Client: My target is a HAD family phosphatase from Pigmentibacter. The site spans several helices and loops, and I have a 74-residue minibinder designed against it.

Target: MEKKHIIFDFNGVIVDDEKIHFLSSQLALKEIFNHDLSQELYFKFFIGRTNEKAFEDYFKMLDIDSSIAEIIKIKNKIYMQLVETENVAIPSTISFIRKYKNDFSYSVVSGASKNEIWFHLKKLGIENLFLNILSCEDITESKPSPQGFLKAINLSHIPANQTVIIEDSISGVRAAKAANTFCIALTTSHTKEELHQADIVVSELNISCFNFD

Starting binder: MDEELVERLERMPVEELKRFVDRLDSEALDELWSLVRIVKGDGFADEYNMALVDALLRKMEEVGRLDRFFKGVR

Computed backbone of the complex, before any changes:
């Protein structure tokens, strides 16, 4: 096996937690403003965006002049309460990570916050299996920019041609290809057709995806 | 060209666009949704008031196709 380094995206790859992000945003807006956030408006304003940009634009649309930092703090508190009791881990990915930990070096590259990523990794007992964990605090250009992936590749000292990126998003697949790196896409949130730019598209991560010649 | 279709729909008058989207069967709705996501990406950043995205999201929510992201939460 020629691949030595696996870079995991987080949301949609290690955890499937979009519903918790939606619910926590919804509950924060309900608590502070008695406002009901619909699925439609969540998708329009929040999907694929930082909390800061999402709430800024949403408040502008609602003509609300209130603290973005305050609503985000409350949303994050609710998020953490919800994930205490919800099992959002993607079982096939976790099983793969544990089974092949001696065959590959692992990294995480995610637009999620450091606190969110570390909470889940510690809850799963796998935080010590990762060589590099890059969060939104480490990355200045969002996917589809390859910046985060290139940084993880550089820090690993393992070249792109010995690296595989695991993604579930269109922008993430585009970032991986812009980094000239092999990409396996999971169908967590997108169809195979939507993920067509990936080198392999599967529903569950498995070792057969790593048979290159 | 699939991108040409998205551009043409984006220039359609809003009420005509709503009627067009409302008439789509399940297969056509899925196909157009996927095409828009391919053209626009995962989210709709900087496109708050795009009539096509609004019509599609409204229809997708109406027919329950957004629910897959939110199942399992009571």

Consultant: The site combines an aromatic patch around target F22, Y42 and F43, a polar stretch from S169 to S171 near H190, and charged residues including E40, K44, R49 and E194. All structures and binding effects here are computed estimates that only experiments could confirm.

Client: With the starting binder as the current lead, what does F70->L do?

Consultant: Predicted binding is greatly reduced. Binder F70, in helix 5, nestles among target K19, F22, Q39, Y42 and F43, whereas the mutant cannot be placed reliably. Leucine probably lacks the broad ring needed to fill this aromatic patch.

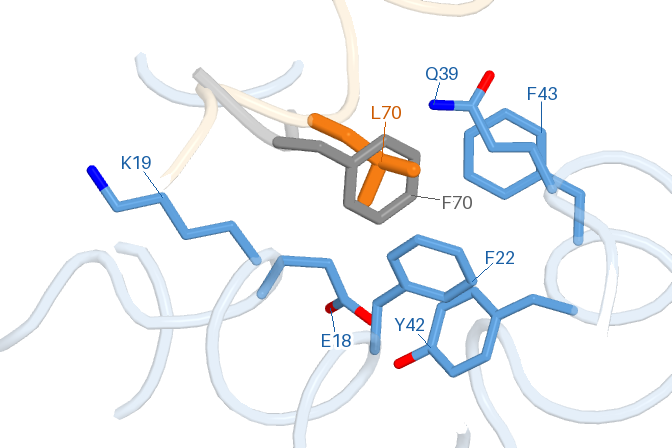
F70->L near target F22, Y42 and F43, with the old side chain gray, the new one orange and target residues blue. These views use one predicted model apiece and draw its polar contacts as dashes; a bond that most other predictions lack is treated as absent in the text.

Client: What about F44->M/A45->M/R68->E/F69->L?

Consultant: The predicted effect is negative. In the current lead, loop residue F44 and helix 5 residue F69 rest on target F43, A45 meets target R49, and R68 has no lasting partner. The mutant's position is uncertain. Removing two rings around target F43 may matter, but no mutation is isolated.

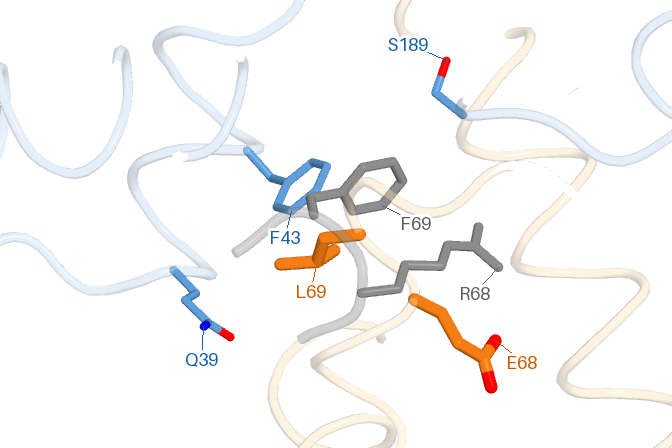
F69->L and R68->E, with target Q39, F43 and S189.

Client: And D42->L?

Consultant: The modelled interface deteriorates sharply. From its loop, binder D42 hydrogen-bonds to the backbone of target I170 and S171 and the side chains of S171 and H190. Leucine's side chain cannot accept those bonds, which likely explains why no dependable binding mode emerges.

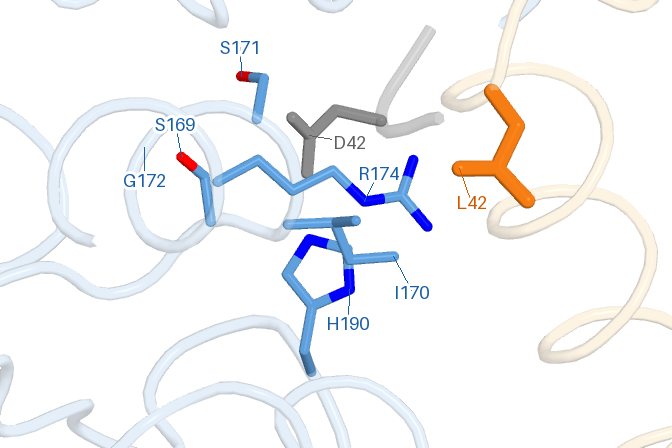
D42->L beside target I170, S171 and H190.

Client: How does R58->Q fare?

Consultant: Predicted binding is essentially unchanged. Either side chain only grazes target E40 from helix 4, so the positive charge seems dispensable. Binder E61 gains a hydrogen bond to the target E40 backbone without evident benefit, and the starting binder remains the current lead.

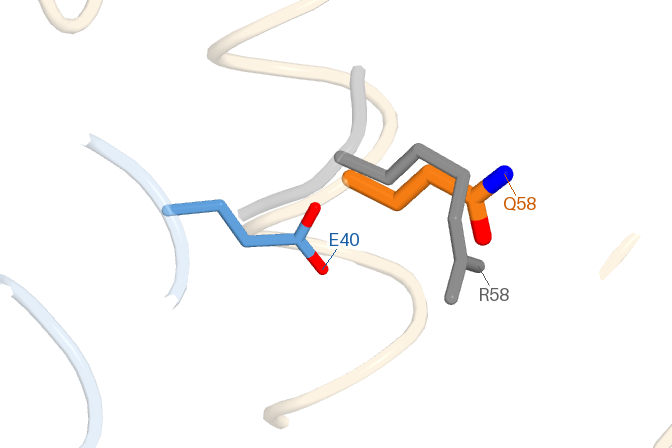
R58->Q with target E40.

Client: What happens with D42->A/G72->K?

Consultant: This mutant is much less likely to bind, by the model, and has no trustworthy placement. Binder G72, in the terminal loop, only brushes target K19, while alanine removes the hydrogen-bonding carboxylate of binder D42. Given the D42->L result, I suspect that loss, though the lysine could contribute.

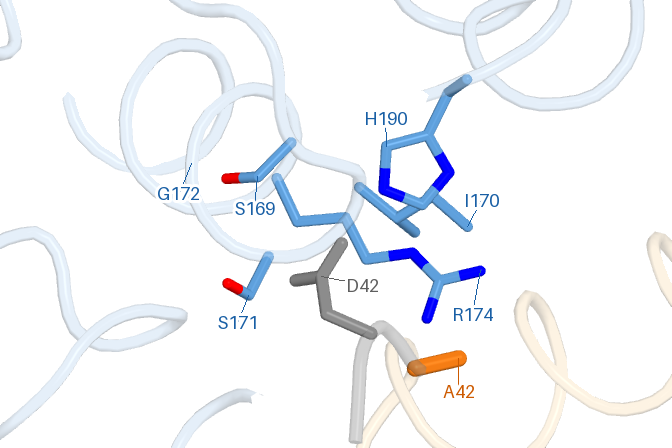
D42->A near target S169, I170, S171 and H190.

Client: How about W33->F/N49->P?

Consultant: The modelled interface improves greatly, and this mutant becomes the current lead. In helix 3, binder W33 hardly reaches target E194, whereas F33 settles against target F43. In the loop, N49 skims target K44 and P49 has no stable contact, but binder D46 gains a salt bridge to target R49. The smaller ring may fit the aromatic patch better, and proline may stiffen the loop in a useful shape. Their contributions cannot be separated.

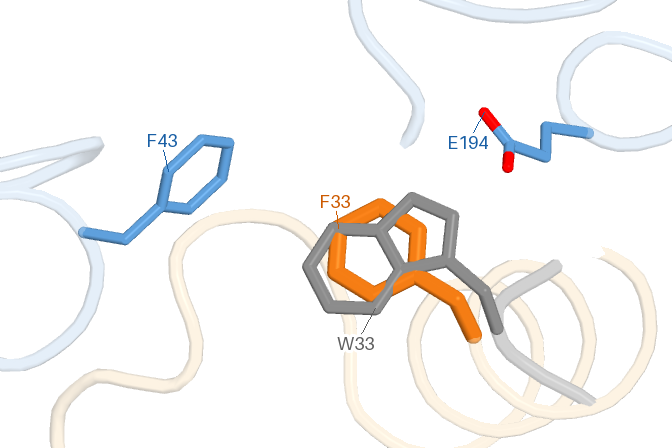
W33->F with target F43 and E194.

Client: From there, what does F33->W/I38->M/D46->E/V53->Y do?

Consultant: It is computed to be strongly unfavorable. Binder W33 still meets target F43, M38 keeps isoleucine's contacts with target R174, E193 and E194, and Y53 in helix 4 remains marginal. However, E46 loses the salt bridge to target R49, binder F44 moves from target F43 to R49, and binder R37 loses its bond to the target S189 backbone. Together, the larger side chains may disturb their neighbors' fit.

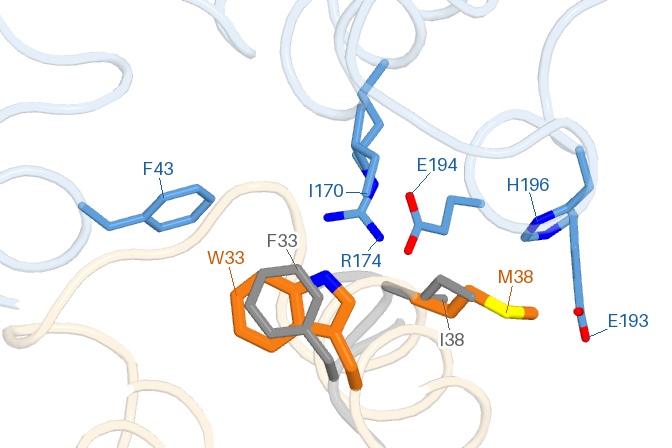
I38->M and F33->W among target F43, R174, E193 and E194.

Client: And E61->N/L66->Y/D67->T/F69->E?

Consultant: Predicted binding falls steeply, with no reliable arrangement of the complex. In the current lead, E61 in helix 4 and D67 in helix 5 hydrogen-bond to target Q39, while L66 and F69 cover target F43. Putting a carboxylate against that ring is plausibly costly, as is disrupting the hydrogen bonds.

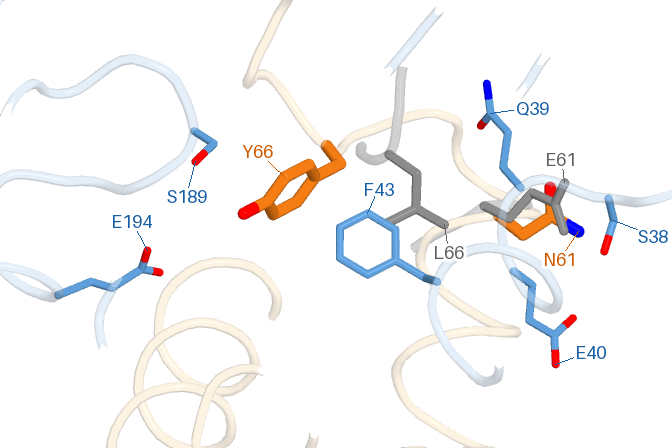
E61->N and L66->Y near target Q39, E40 and F43.

Client: What about E47->G alone?

Consultant: The predicted effect is about neutral. This binder loop position holds no persistent contact as either residue. Binder V73 picks up contacts with target V88, A89 and I90, but they bring no clear advantage, so the current lead stays.

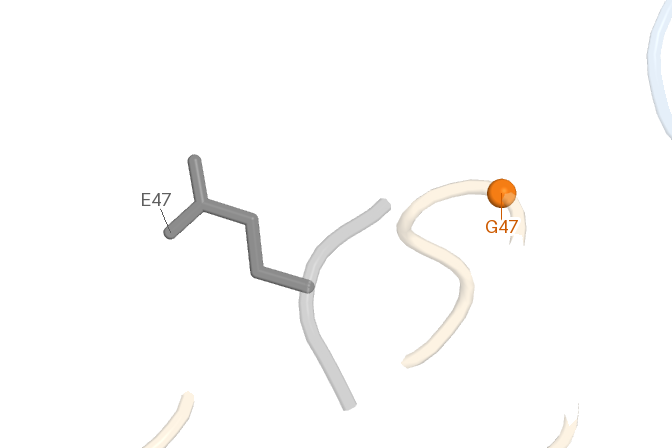
E47->G, with no target residue close enough to show.

Client: And combined, as V14->A/E47->G?

Consultant: Predicted binding is again about the same. Neither binder position 14, in helix 2, nor 47 engages the target before or after. Binder I38 loses its contact with target E193, apparently at little cost. The pair is not adopted here.

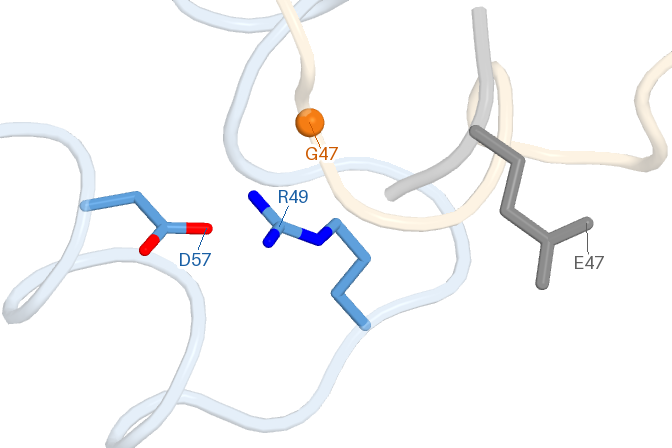
E47->G with target R49 and D57.

Client: How does S34->R/L66->W turn out?

Consultant: The modelled interface deteriorates severely. Binder S34, in helix 3, hydrogen-bonds to target E194, and L66 fits against target Q39 and F43. Arginine could in principle pair with that glutamate, yet the mutant finds no convincing placement. Either bulky replacement may crowd the interface.

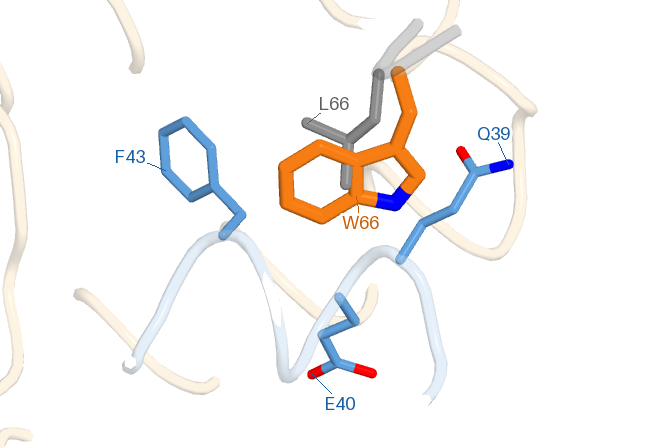
L66->W beside target Q39, E40 and F43.

Client: What does D42->Y do?

Consultant: Predicted binding is reduced. Binder Y42 abandons aspartate's bonds to target I170, S171 and H190, instead lying against target F43 and hydrogen-bonding to the backbone of F43 and K44. These contacts apparently cannot replace a compact carboxylate surrounded by hydrogen-bond donors.

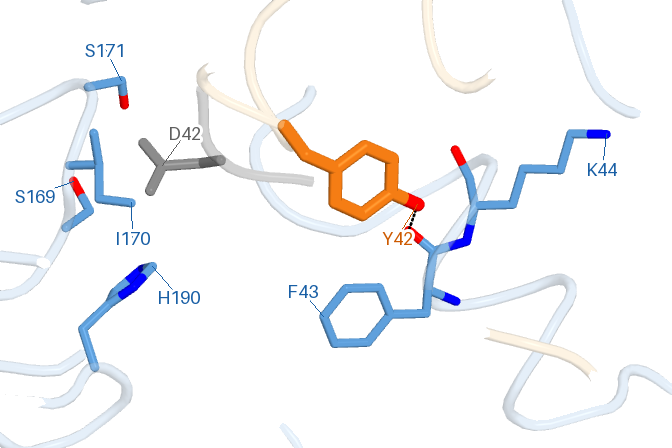
D42->Y with target F43, K44, S171 and H190.

Client: What about E4->R/V14->A/F44->L/E47->G?

Consultant: The predicted effect is positive, and all four mutations enter the current lead. Binder L44 keeps phenylalanine's contact with target F43, while positions 4, 14 and 47 still have no regular partner. Binder A45 now meets target K44, and V73 reaches target L23. Since V14->A/E47->G is neutral on its own, E4->R in helix 1 or F44->L probably matters. Leucine might let the loop sit closer, but nothing isolates that.

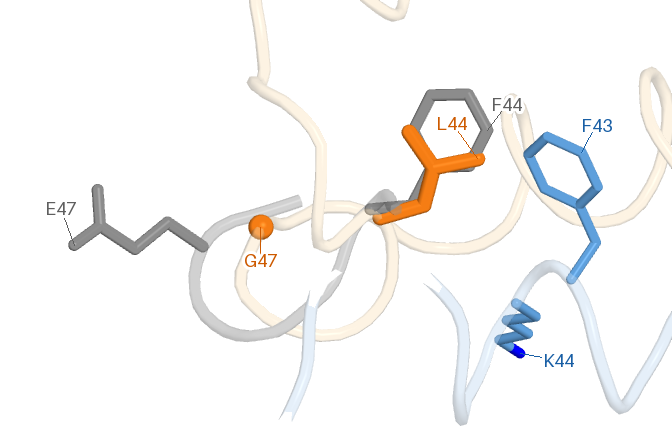
F44->L and E47->G with target F43 and K44.

Client: And F33->L/R37->F/D46->Y/D54->E?

Consultant: By the model, this mutant is far less likely to bind, and its position is unresolved. Binder R37, in helix 3, forms a salt bridge with target E194 and hydrogen-bonds to target H190 and the S189 backbone, none of which phenylalanine's ring can do. The other mutations alter binder F33, which touches target F43, and D46 and D54, which pair with target R49 and K44. Several losses may add up.

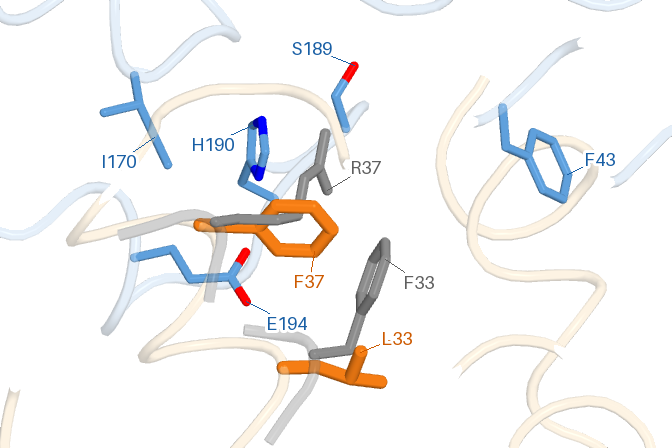
R37->F and F33->L near target F43, S189, H190 and E194.

Client: How does L5->T fare?

Consultant: Predicted binding is improved, so T5 joins the current lead. Neither residue makes a sustained target contact from helix 1. Binder D54 is no longer close to the like-charged target E40, which might ease repulsion, but the contacts do not explain how position 5 would cause that.

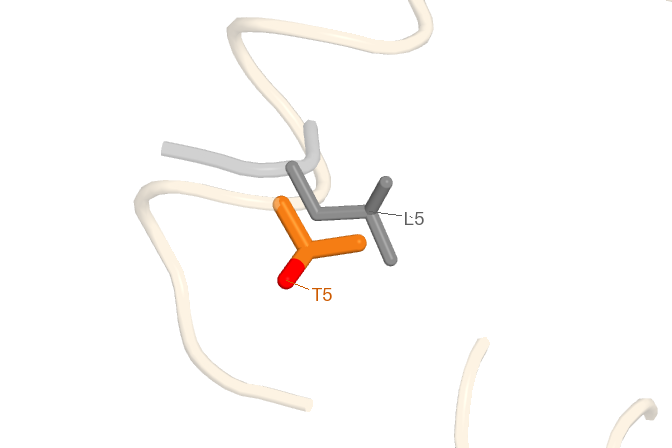
L5->T, with no target residue near enough to draw.

Client: What happens with I38->T/D46->E?

Consultant: The predicted effect is strongly negative. In helix 3, binder T38 keeps the backbone hydrogen bond to target R174 but loses isoleucine's packing against target E194. Binder K71 and V73 also lose packing against target K19 and L23, respectively. Binder E46 retains the salt bridge to target R49, which points toward threonine as the problem, although both mutants containing D46->E fare poorly.

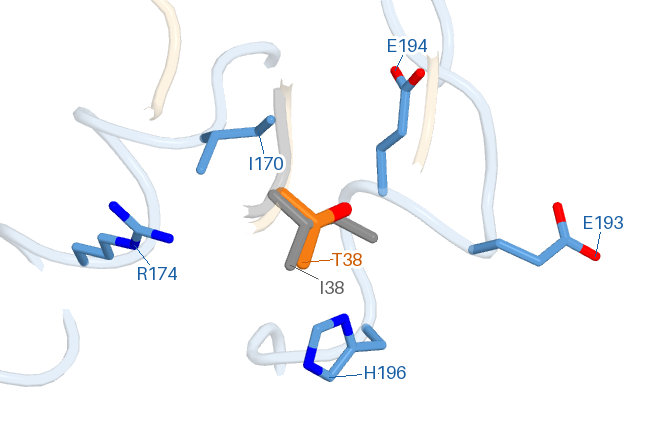
I38->T beside target R174, E193 and E194.

Client: And S34->E/D54->M/L57->T/R58->P?

Consultant: That is computed to be highly unfavorable, with no well-defined complex. Binder S34's hydrogen-bond partner is target E194, which glutamate would likely repel. In helix 4, methionine cannot keep D54's salt bridge to target K44, and threonine offers less surface than L57 to target F43 and K44. Proline replaces R58, which now rests against target E40, and may distort the helix. Any of these could contribute.

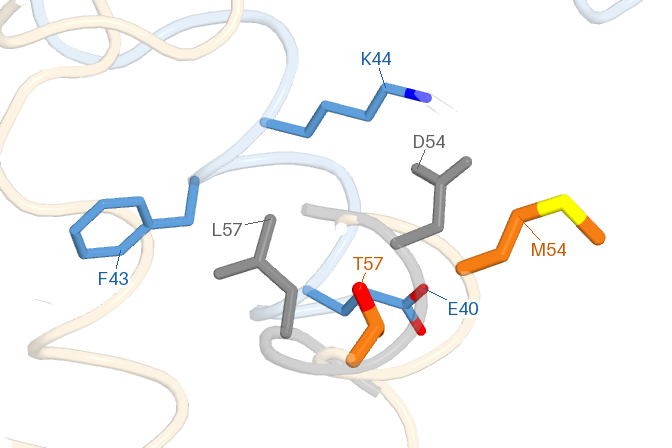
L57->T and D54->M with target E40, F43 and K44.

Client: What about L44->I/A45->P/L57->F/K71->Y?

Consultant: Predicted binding is much reduced, and the binder shifts on the target. Its I44 still touches target F43 and adds contacts with K44 and R49. Binder P45, which has no amide hydrogen, loses alanine's backbone bond to target K44, and F57 moves from target F43 and K44 to Q39 and E40. In the terminal loop, Y71 trades lysine's salt bridge with target D16 for a hydrogen bond to target K19. The new contacts seem not to repay the losses.

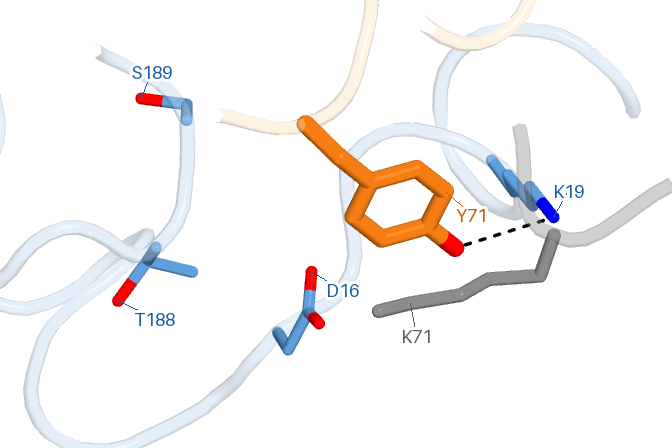
K71->Y near target D16 and K19.

Client: Which design is best overall?

Consultant: The current lead, carrying E4->R/L5->T/V14->A/W33->F/F44->L/E47->G/N49->P. Its predicted binding is greatly improved over the start, and its interface is modelled with confidence.

Its sequence: MDERTVERLERMPAEELKRFVDRLDSEALDELFSLVRIVKGDGLADGYPMALVDALLRKMEEVGRLDRFFKGVR

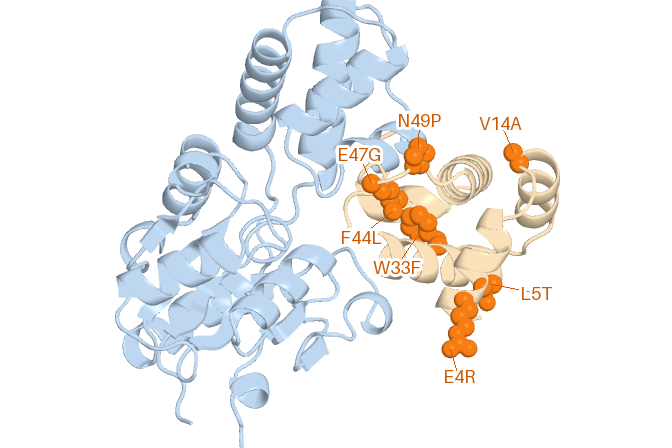
The whole final complex, with the target pale blue, the binder pale orange and side chains that differ from the start as orange spheres.

Client: So what does this target want from a binder?

Consultant: The predictions favor a hydrophobic cluster around target F43, supplied by binder F33, L44, L57, L66, F69 and F70, with an aromatic ring at 70 that also reaches target F22 and Y42. They favor aspartate at binder 42 for the donors of target I170, S171 and H190.

Around these, the best model has binder S34, R37 and I38 meeting target E194, D67 bonding to target Q39, and D46, D54 and K71 pairing with target R49, K44 and D16, respectively. The predictions also favor binder F33 together with P49, and T5 away from the interface. Apart from positions 5, 42 and 70, these preferences rest on grouped mutations and are less certain.

Binder positions 14 and 47 tolerate the smaller residues tried, and 58 accepts glutamine. The predictions argue against replacing binder D42 or shrinking F70, and against combinations that remove salt bridges, enlarge side chains already fitted to the target, or put proline at 45 or within helix 4.